Side-chain choices for a minibinder against a Bacillota DUF1413 domain-containing protein

This site on the DUF1413 domain-containing protein from Bacillota poses a mixed chemical problem. Its largely helical surface sets methionine, alanine and phenylalanine among lysines, asparagines and a glutamate, so a binder has to cover nonpolar groups while accommodating their polar neighbors. All structures and outcomes here come from a structural model, so they are plausible predictions that no experiment has checked.

Target sequence: MKVNVDTSLNDLFNIATTTLQDVDQGEEFIVKDLFRGVEWKRIAKGNRTKLGSMFFAFANGEGNELIQPLGKTPQNQQIYKKL

Starting minibinder, 71 residues: QYITKEEIATIRRVFASSEDLTLFANAFFQSGKGKGSMEKFMEVLRYYRSETDDKDELRLIDEVLAFLESR

Predicted complex (target, then binder):
Amino acid sequence: MKVNVDTSLNDLFNIATTTLQDVDQGEEFIVKDLFRGVEWKRIAKGNRTKLGSMFFAFANGEGNELIQPLGKTPQNQQIYKKL
Amino acid sequence: QYITKEEIATIRRVFASSEDLTLFANAFFQSGKGKGSMEKFMEVLRYYRSETDDKDELRLIDEVLAFLESR
Repeated sequence: MKVNVDTSLNDLFNIATTTLQDVDQGEEFIVKDLFRGVEWKRIAKGNRTKLGSMFFAFANGEGNELIQPLGKTPQNQQIYKKL
Repeated sequence: QYITKEEIATIRRVFASSEDLTLFANAFFQSGKGKGSMEKFMEVLRYYRSETDDKDELRLIDEVLAFLESR
């Protein structure tokens, strides 16, 4: 699926959680890392913000055994660890 | 404290008019399987609240927060 400015929040979340399956145990990442570099720039800014909020909810809810929130980067991006 | 199945259903009804809040609830509760810390849900919901300027979302979020705080 091609990621562009019109890609829905639901599709973005599913792309992120699908990519997460390929992240190795113990790896640390931010949500941006789950997208190709050119893909991330295409995503509408409001959807990048909401995707961050959704991923934080996932990490504290249904995904709490899959990823663990850590601190934040100096740029205020939430860091996760794959469990 | 956990959020009960009945409370999750109420939250989903309140959020039903918003596609984004429906997705948010699914990311936390996922298909109504019903195991959510009330404290953690309120934390992530308040974080979402701090990041949105959509007045419809703010109204719906505040309704759910008031509902959970009143129990």

Each candidate is compared with its parent, the best design up to that point. Mutations are always in the binder.

1. F24→R replaces a helix 2 ring that rests on target A57. The mutation is computed to be strongly unfavorable. No reliable bound arrangement emerges, so there are no contacts to interpret, though burying a charge near a nonpolar patch is a plausible cost.

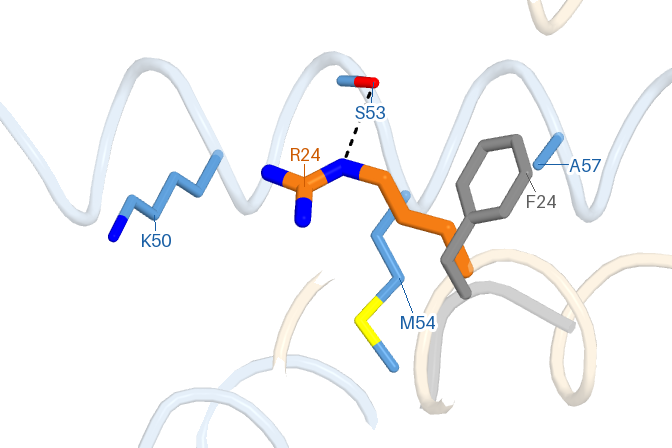
F24→R, with the old side chain in gray, the new one in orange, and target K50, S53, M54 and A57 in blue. Throughout, dashed lines are the polar contacts of just the one model drawn; the text goes by what most predictions agree on, which may be fewer bonds.

2. V44→L lengthens a helix 3 side chain lying against target F56, A57 and N60. The modelled interaction gets weaker. Leucine reaches the same residues, but binder F28 loses its contact with target G61 and its backbone hydrogen bond to E62. The extra bulk may push that part of the interface apart.

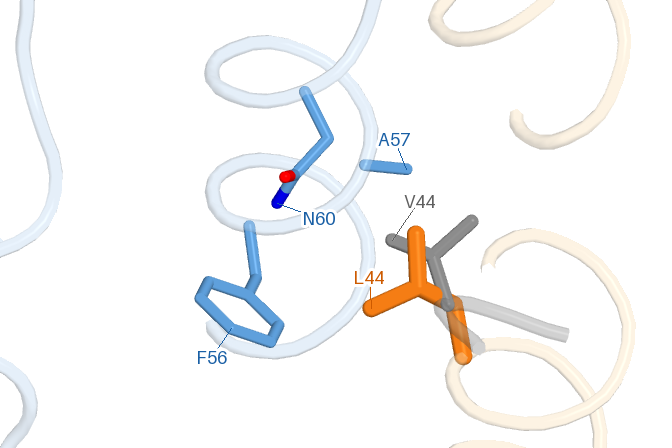
V44→L beside target F56, A57 and N60.

3. L23→Y puts an aromatic ring on helix 2, where leucine touches target L9, N10 and M54. Predicted affinity decreases. Tyrosine keeps N10 and M54 but not L9, and its ring may be too large to sit comfortably here.

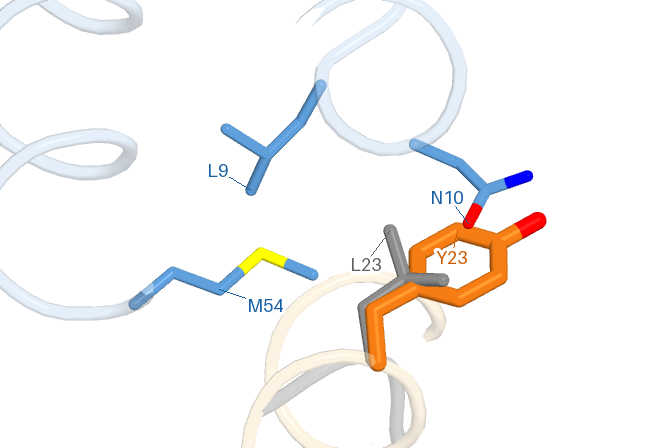
L23→Y with target L9, N10 and M54.

4. G36→Y and E51→Y come together. The loop glycine has no lasting target contact, while the helix 3 glutamate touches target T49. The pair is computed to be favorable and is carried forward. Binder Y36 lies against target G61 and E62, hydrogen bonding to the latter, and binder Y51 stays on T49. Binder A27 shifts from target F58 to M54, and binder K40 meets target N60. The new loop contact is a likely contributor, but this comparison cannot divide the credit.

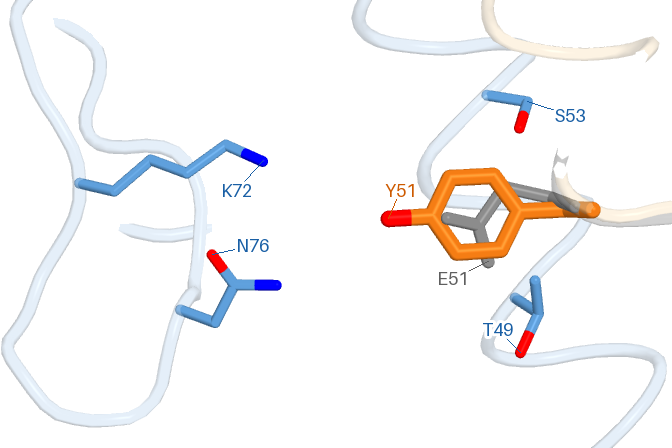
E51→Y with target T49, S53, K72 and N76.

5. L23→Q offers an amide in place of the leucine against target L9, N10 and M54. The candidate is inferior by the score. Glutamine touches only N10 and M54, and a long polar side chain may be costly to strip of water beside methionine.

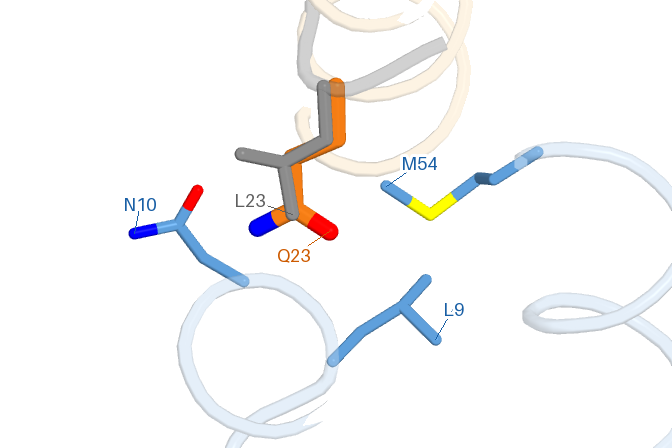
L23→Q near target L9, N10 and M54.

6. F28→I removes a helix 2 ring that covers target A57, N60 and G61, at a residue whose backbone hydrogen bonds to that of target E62. Predicted affinity decreases sharply. Isoleucine retains only A57, the hydrogen bond disappears, and contacts rearrange along helix 2. The shorter, branched side chain probably cannot span the target's helix and adjoining loop.

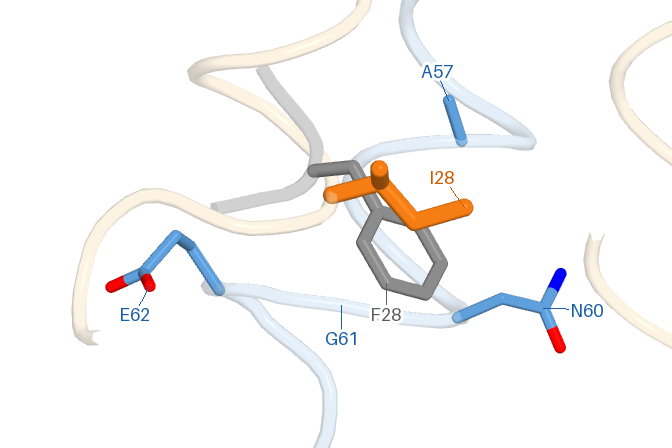
F28→I with target A57, N60, G61 and E62.

7. L23→T shortens the side chain facing target L9, N10 and M54. The modelled interaction is essentially unchanged, and the parent keeps leucine. Threonine holds N10 and M54, while binder Q30 gains target F58 and binder D20 loses its packing against target K50. Threonine also gives up L9, so that loss alone is unlikely to explain the tyrosine and glutamine results. Their greater length may matter more.

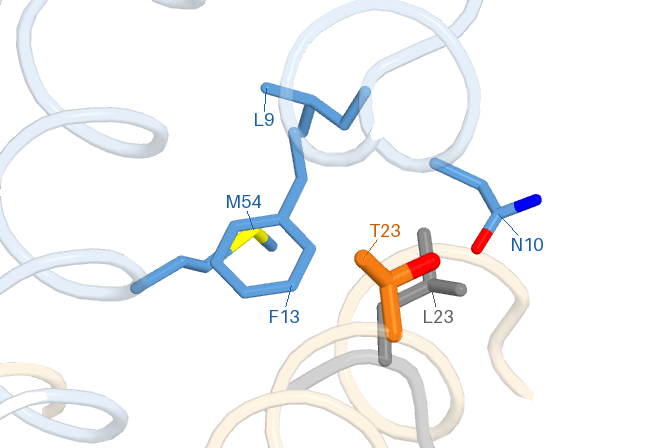
L23→T among target L9, N10, F13 and M54.

8. V44→M places a long, flexible side chain where valine meets target F56, A57 and N60. The modelled interaction gets much weaker. Those contacts all persist, and binder F24 adds target S53, so the contacts do not explain the drop. As with leucine, crowding is possible.

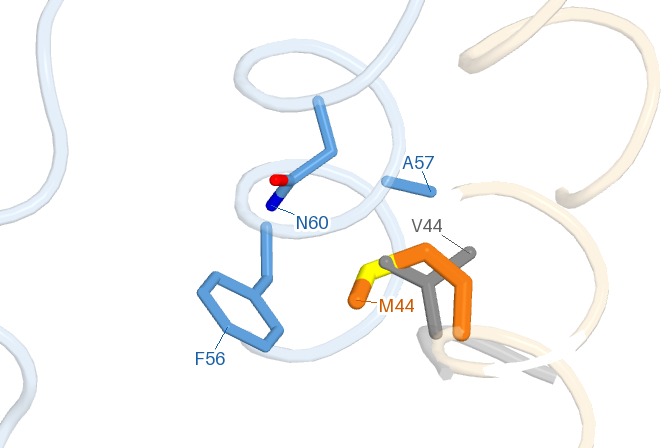
V44→M against target F56, A57 and N60.

9. D20→I removes a helix 2 carboxylate that touches target K50 and forms a salt bridge with it. Predicted affinity increases, and this candidate becomes the parent. Isoleucine still lies against K50, although the salt bridge is gone, as is the one from binder E57. Binder F24 moves from target A57 to S53 and M54, and binder A27 leaves M54. Exposed salt bridges often contribute little, so covering the lysine's hydrocarbon stem may be worth more than pairing with its charge.

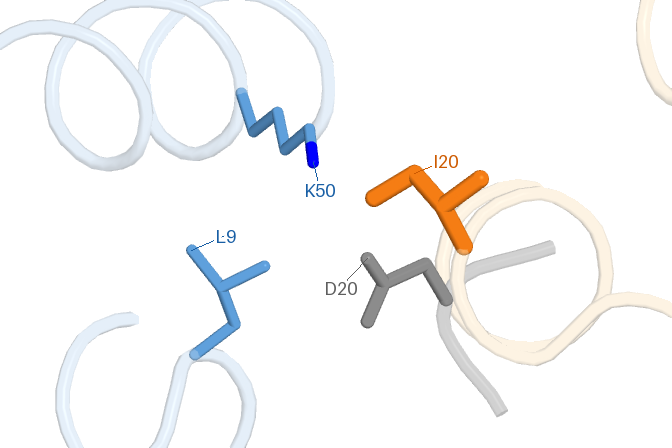
D20→I with target L9 and K50.

10. Y36→H alters the loop tyrosine that touches target E62 and hydrogen bonds to it. The result is far inferior by the score. Histidine makes no persistent target contact, probably because it lacks the reach. This single mutation supports a role for binder Y36 in the gain seen in candidate 4.

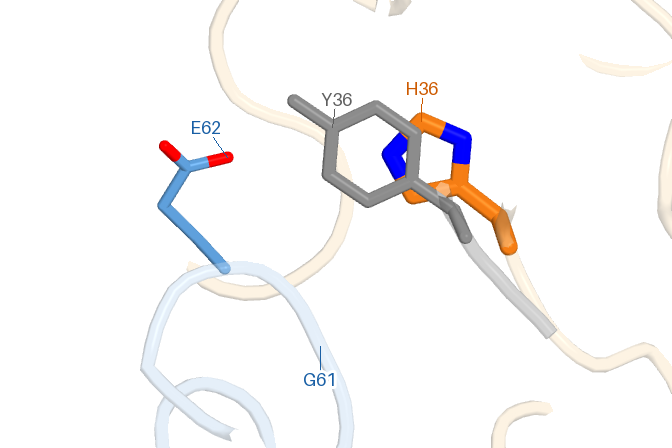
Y36→H near target G61 and E62.

11. Q30→G and K40→A trim a loop glutamine lying on target F58 and E62 and a helix 3 lysine lying on target N60. Predicted affinity stays about level, and neither mutation is kept. Glycine only grazes E62, alanine hardly reaches N60, and binder Y36 loses its packing on E62 but keeps the hydrogen bond. Both original side chains seem dispensable, unless opposing effects cancel.

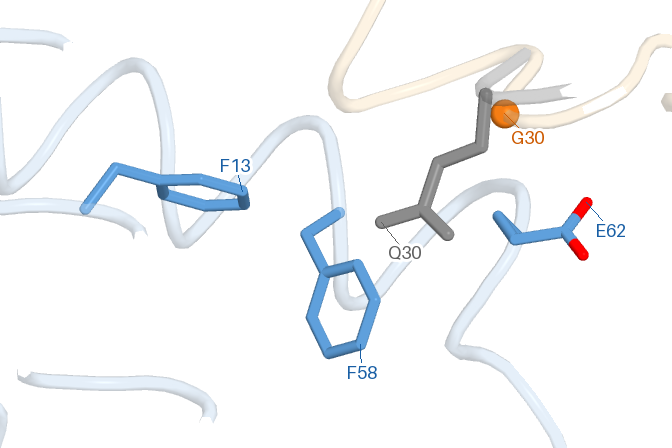
Q30→G with target F13, F58 and E62.

12. Q30→N shortens the same glutamine on target F58 and E62, while G34→D replaces a loop glycine with no regular target partner. Together they are computed to be highly unfavorable. Binder N30 leaves F58 but hydrogen bonds to E62, and binder D34 finds no stable contact. Binder K33 gains packing against E62 as Y36 loses it. The added acid may repel the target glutamate, or the loop may need glycine's flexibility, but neither mutation is tested alone.

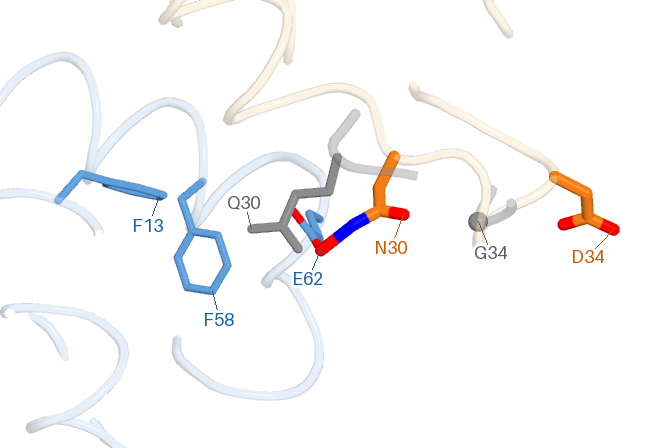
Q30→N and G34→D with target F13, F58 and E62.

13. F28→W enlarges the ring over target A57, N60 and G61, next to the backbone hydrogen bond with E62. Predicted affinity decreases greatly. The binder's placement becomes too uncertain to assign contacts. Taken with the isoleucine result, this suggests a space closely matched to phenylalanine.

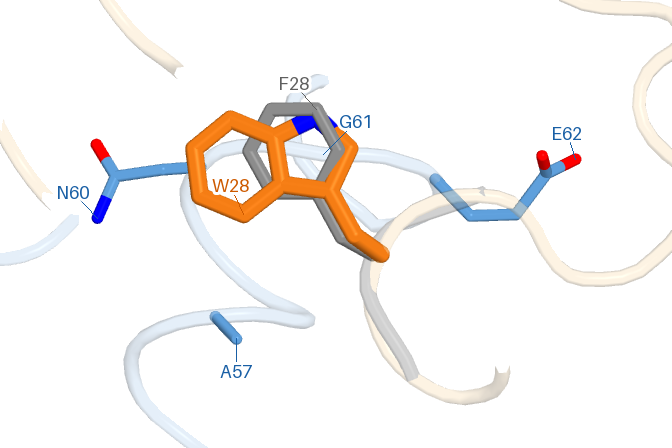
F28→W beside target A57, N60, G61 and E62.

14. V44→N brings a polar group to valine's place against target F56, A57 and N60. The modelled interaction becomes far weaker. Asparagine touches F56 and N60 and hydrogen bonds to the A57 backbone. Binder F24 slips back to A57, and binder Y47 loses target S53. The new bond probably fails to repay the cost of burying an amide.

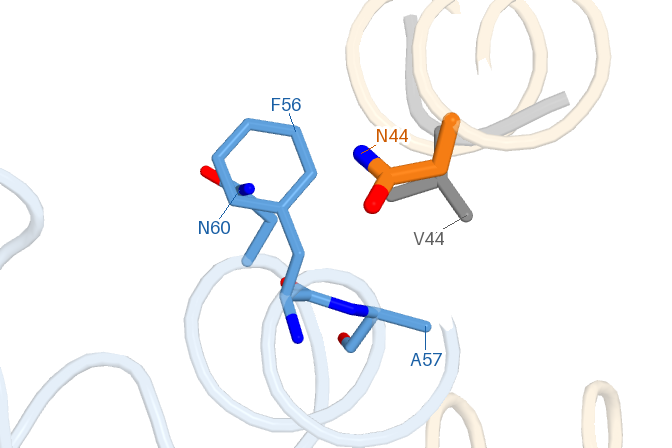
V44→N with target F56, A57 and N60.

15. G34→Y and K40→Q change the loop glycine that lacks a steady partner and the lysine on target N60. This combination is computed to be unfavorable. Binder Y34 reaches target E62, binder Q40 hydrogen bonds to N60, and binder S31 hydrogen bonds to E62, while binder Y36 loses its packing there. That loss is tolerated in candidate 11, so the contacts give no clear explanation. Replacing binder G34, as in candidate 12, may strain the loop.

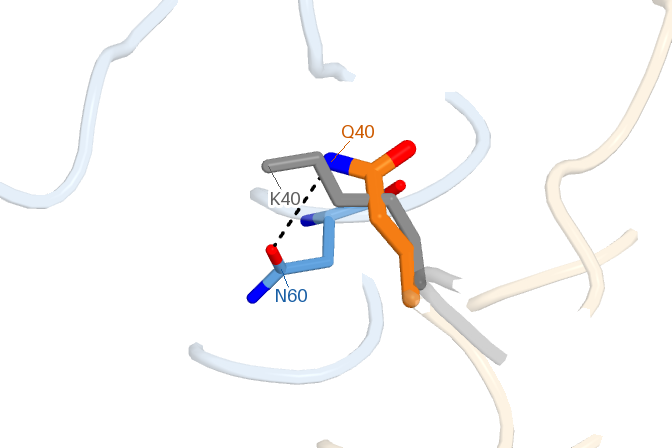
K40→Q next to target N60.

16. F24→I exchanges the ring that now lies on target S53 and M54 for a branched aliphatic side chain. The modelled interaction gets stronger, and the mutation is kept. Isoleucine holds both contacts, binder A27 regains M54, and binder L23 leaves target N10. A smaller nonpolar residue may let helix 2 settle more snugly around the methionine.

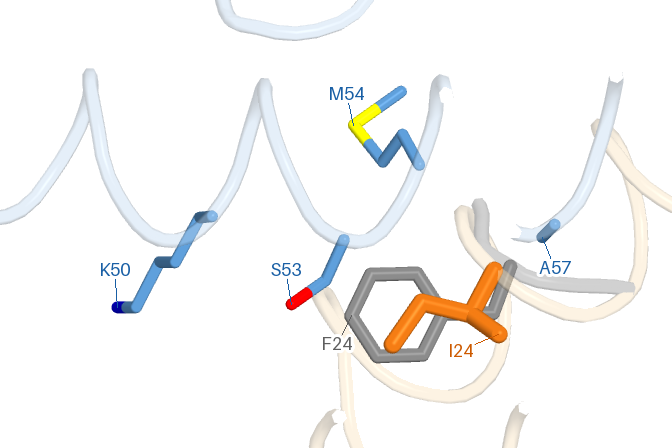
F24→I among target K50, S53, M54 and A57.

Candidate 16 is the best overall. It carries D20→I, F24→I, G36→Y and E51→Y, has a confidently modelled interface, and is far superior to the start by the score.

Final sequence: QYITKEEIATIRRVFASSEILTLIANAFFQSGKGKYSMEKFMEVLRYYRSYTDDKDELRLIDEVLAFLESR

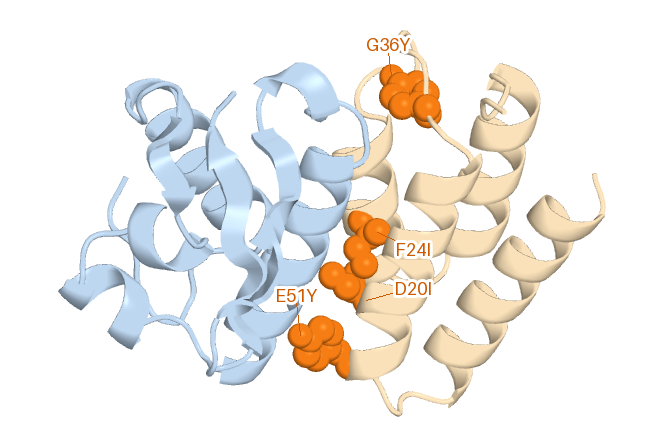
The final complex, with the target in pale blue, the binder in pale orange, and side chains that differ from the start as orange spheres.

For this target, the predictions favor a compact nonpolar face on binder helix 2, with I20, L23, I24 and A27 gathered around target M54. Binder F28 and V44 flank target A57 and N60 and appear especially selective: the first prefers a phenyl ring, the second a small branched hydrocarbon. Binder position 36 favors tyrosine, which can reach target E62. On helix 3, binder Y47, Y48 and Y51 extend the interface over target F56, S53 and T49, and Y51 hydrogen bonds to target K72 in the final model, although their separate contributions are untested.

Binder positions 30 and 40 tolerate being trimmed together, and glycine is the safer choice at 34. The predictions argue against arginine at 24, tyrosine or glutamine at 23, resizing the side chain at 28, shortening it at 36, and longer or polar residues at 44. They also favor preserving a close nonpolar fit over adding hydrogen bonds or keeping salt bridges for their own sake.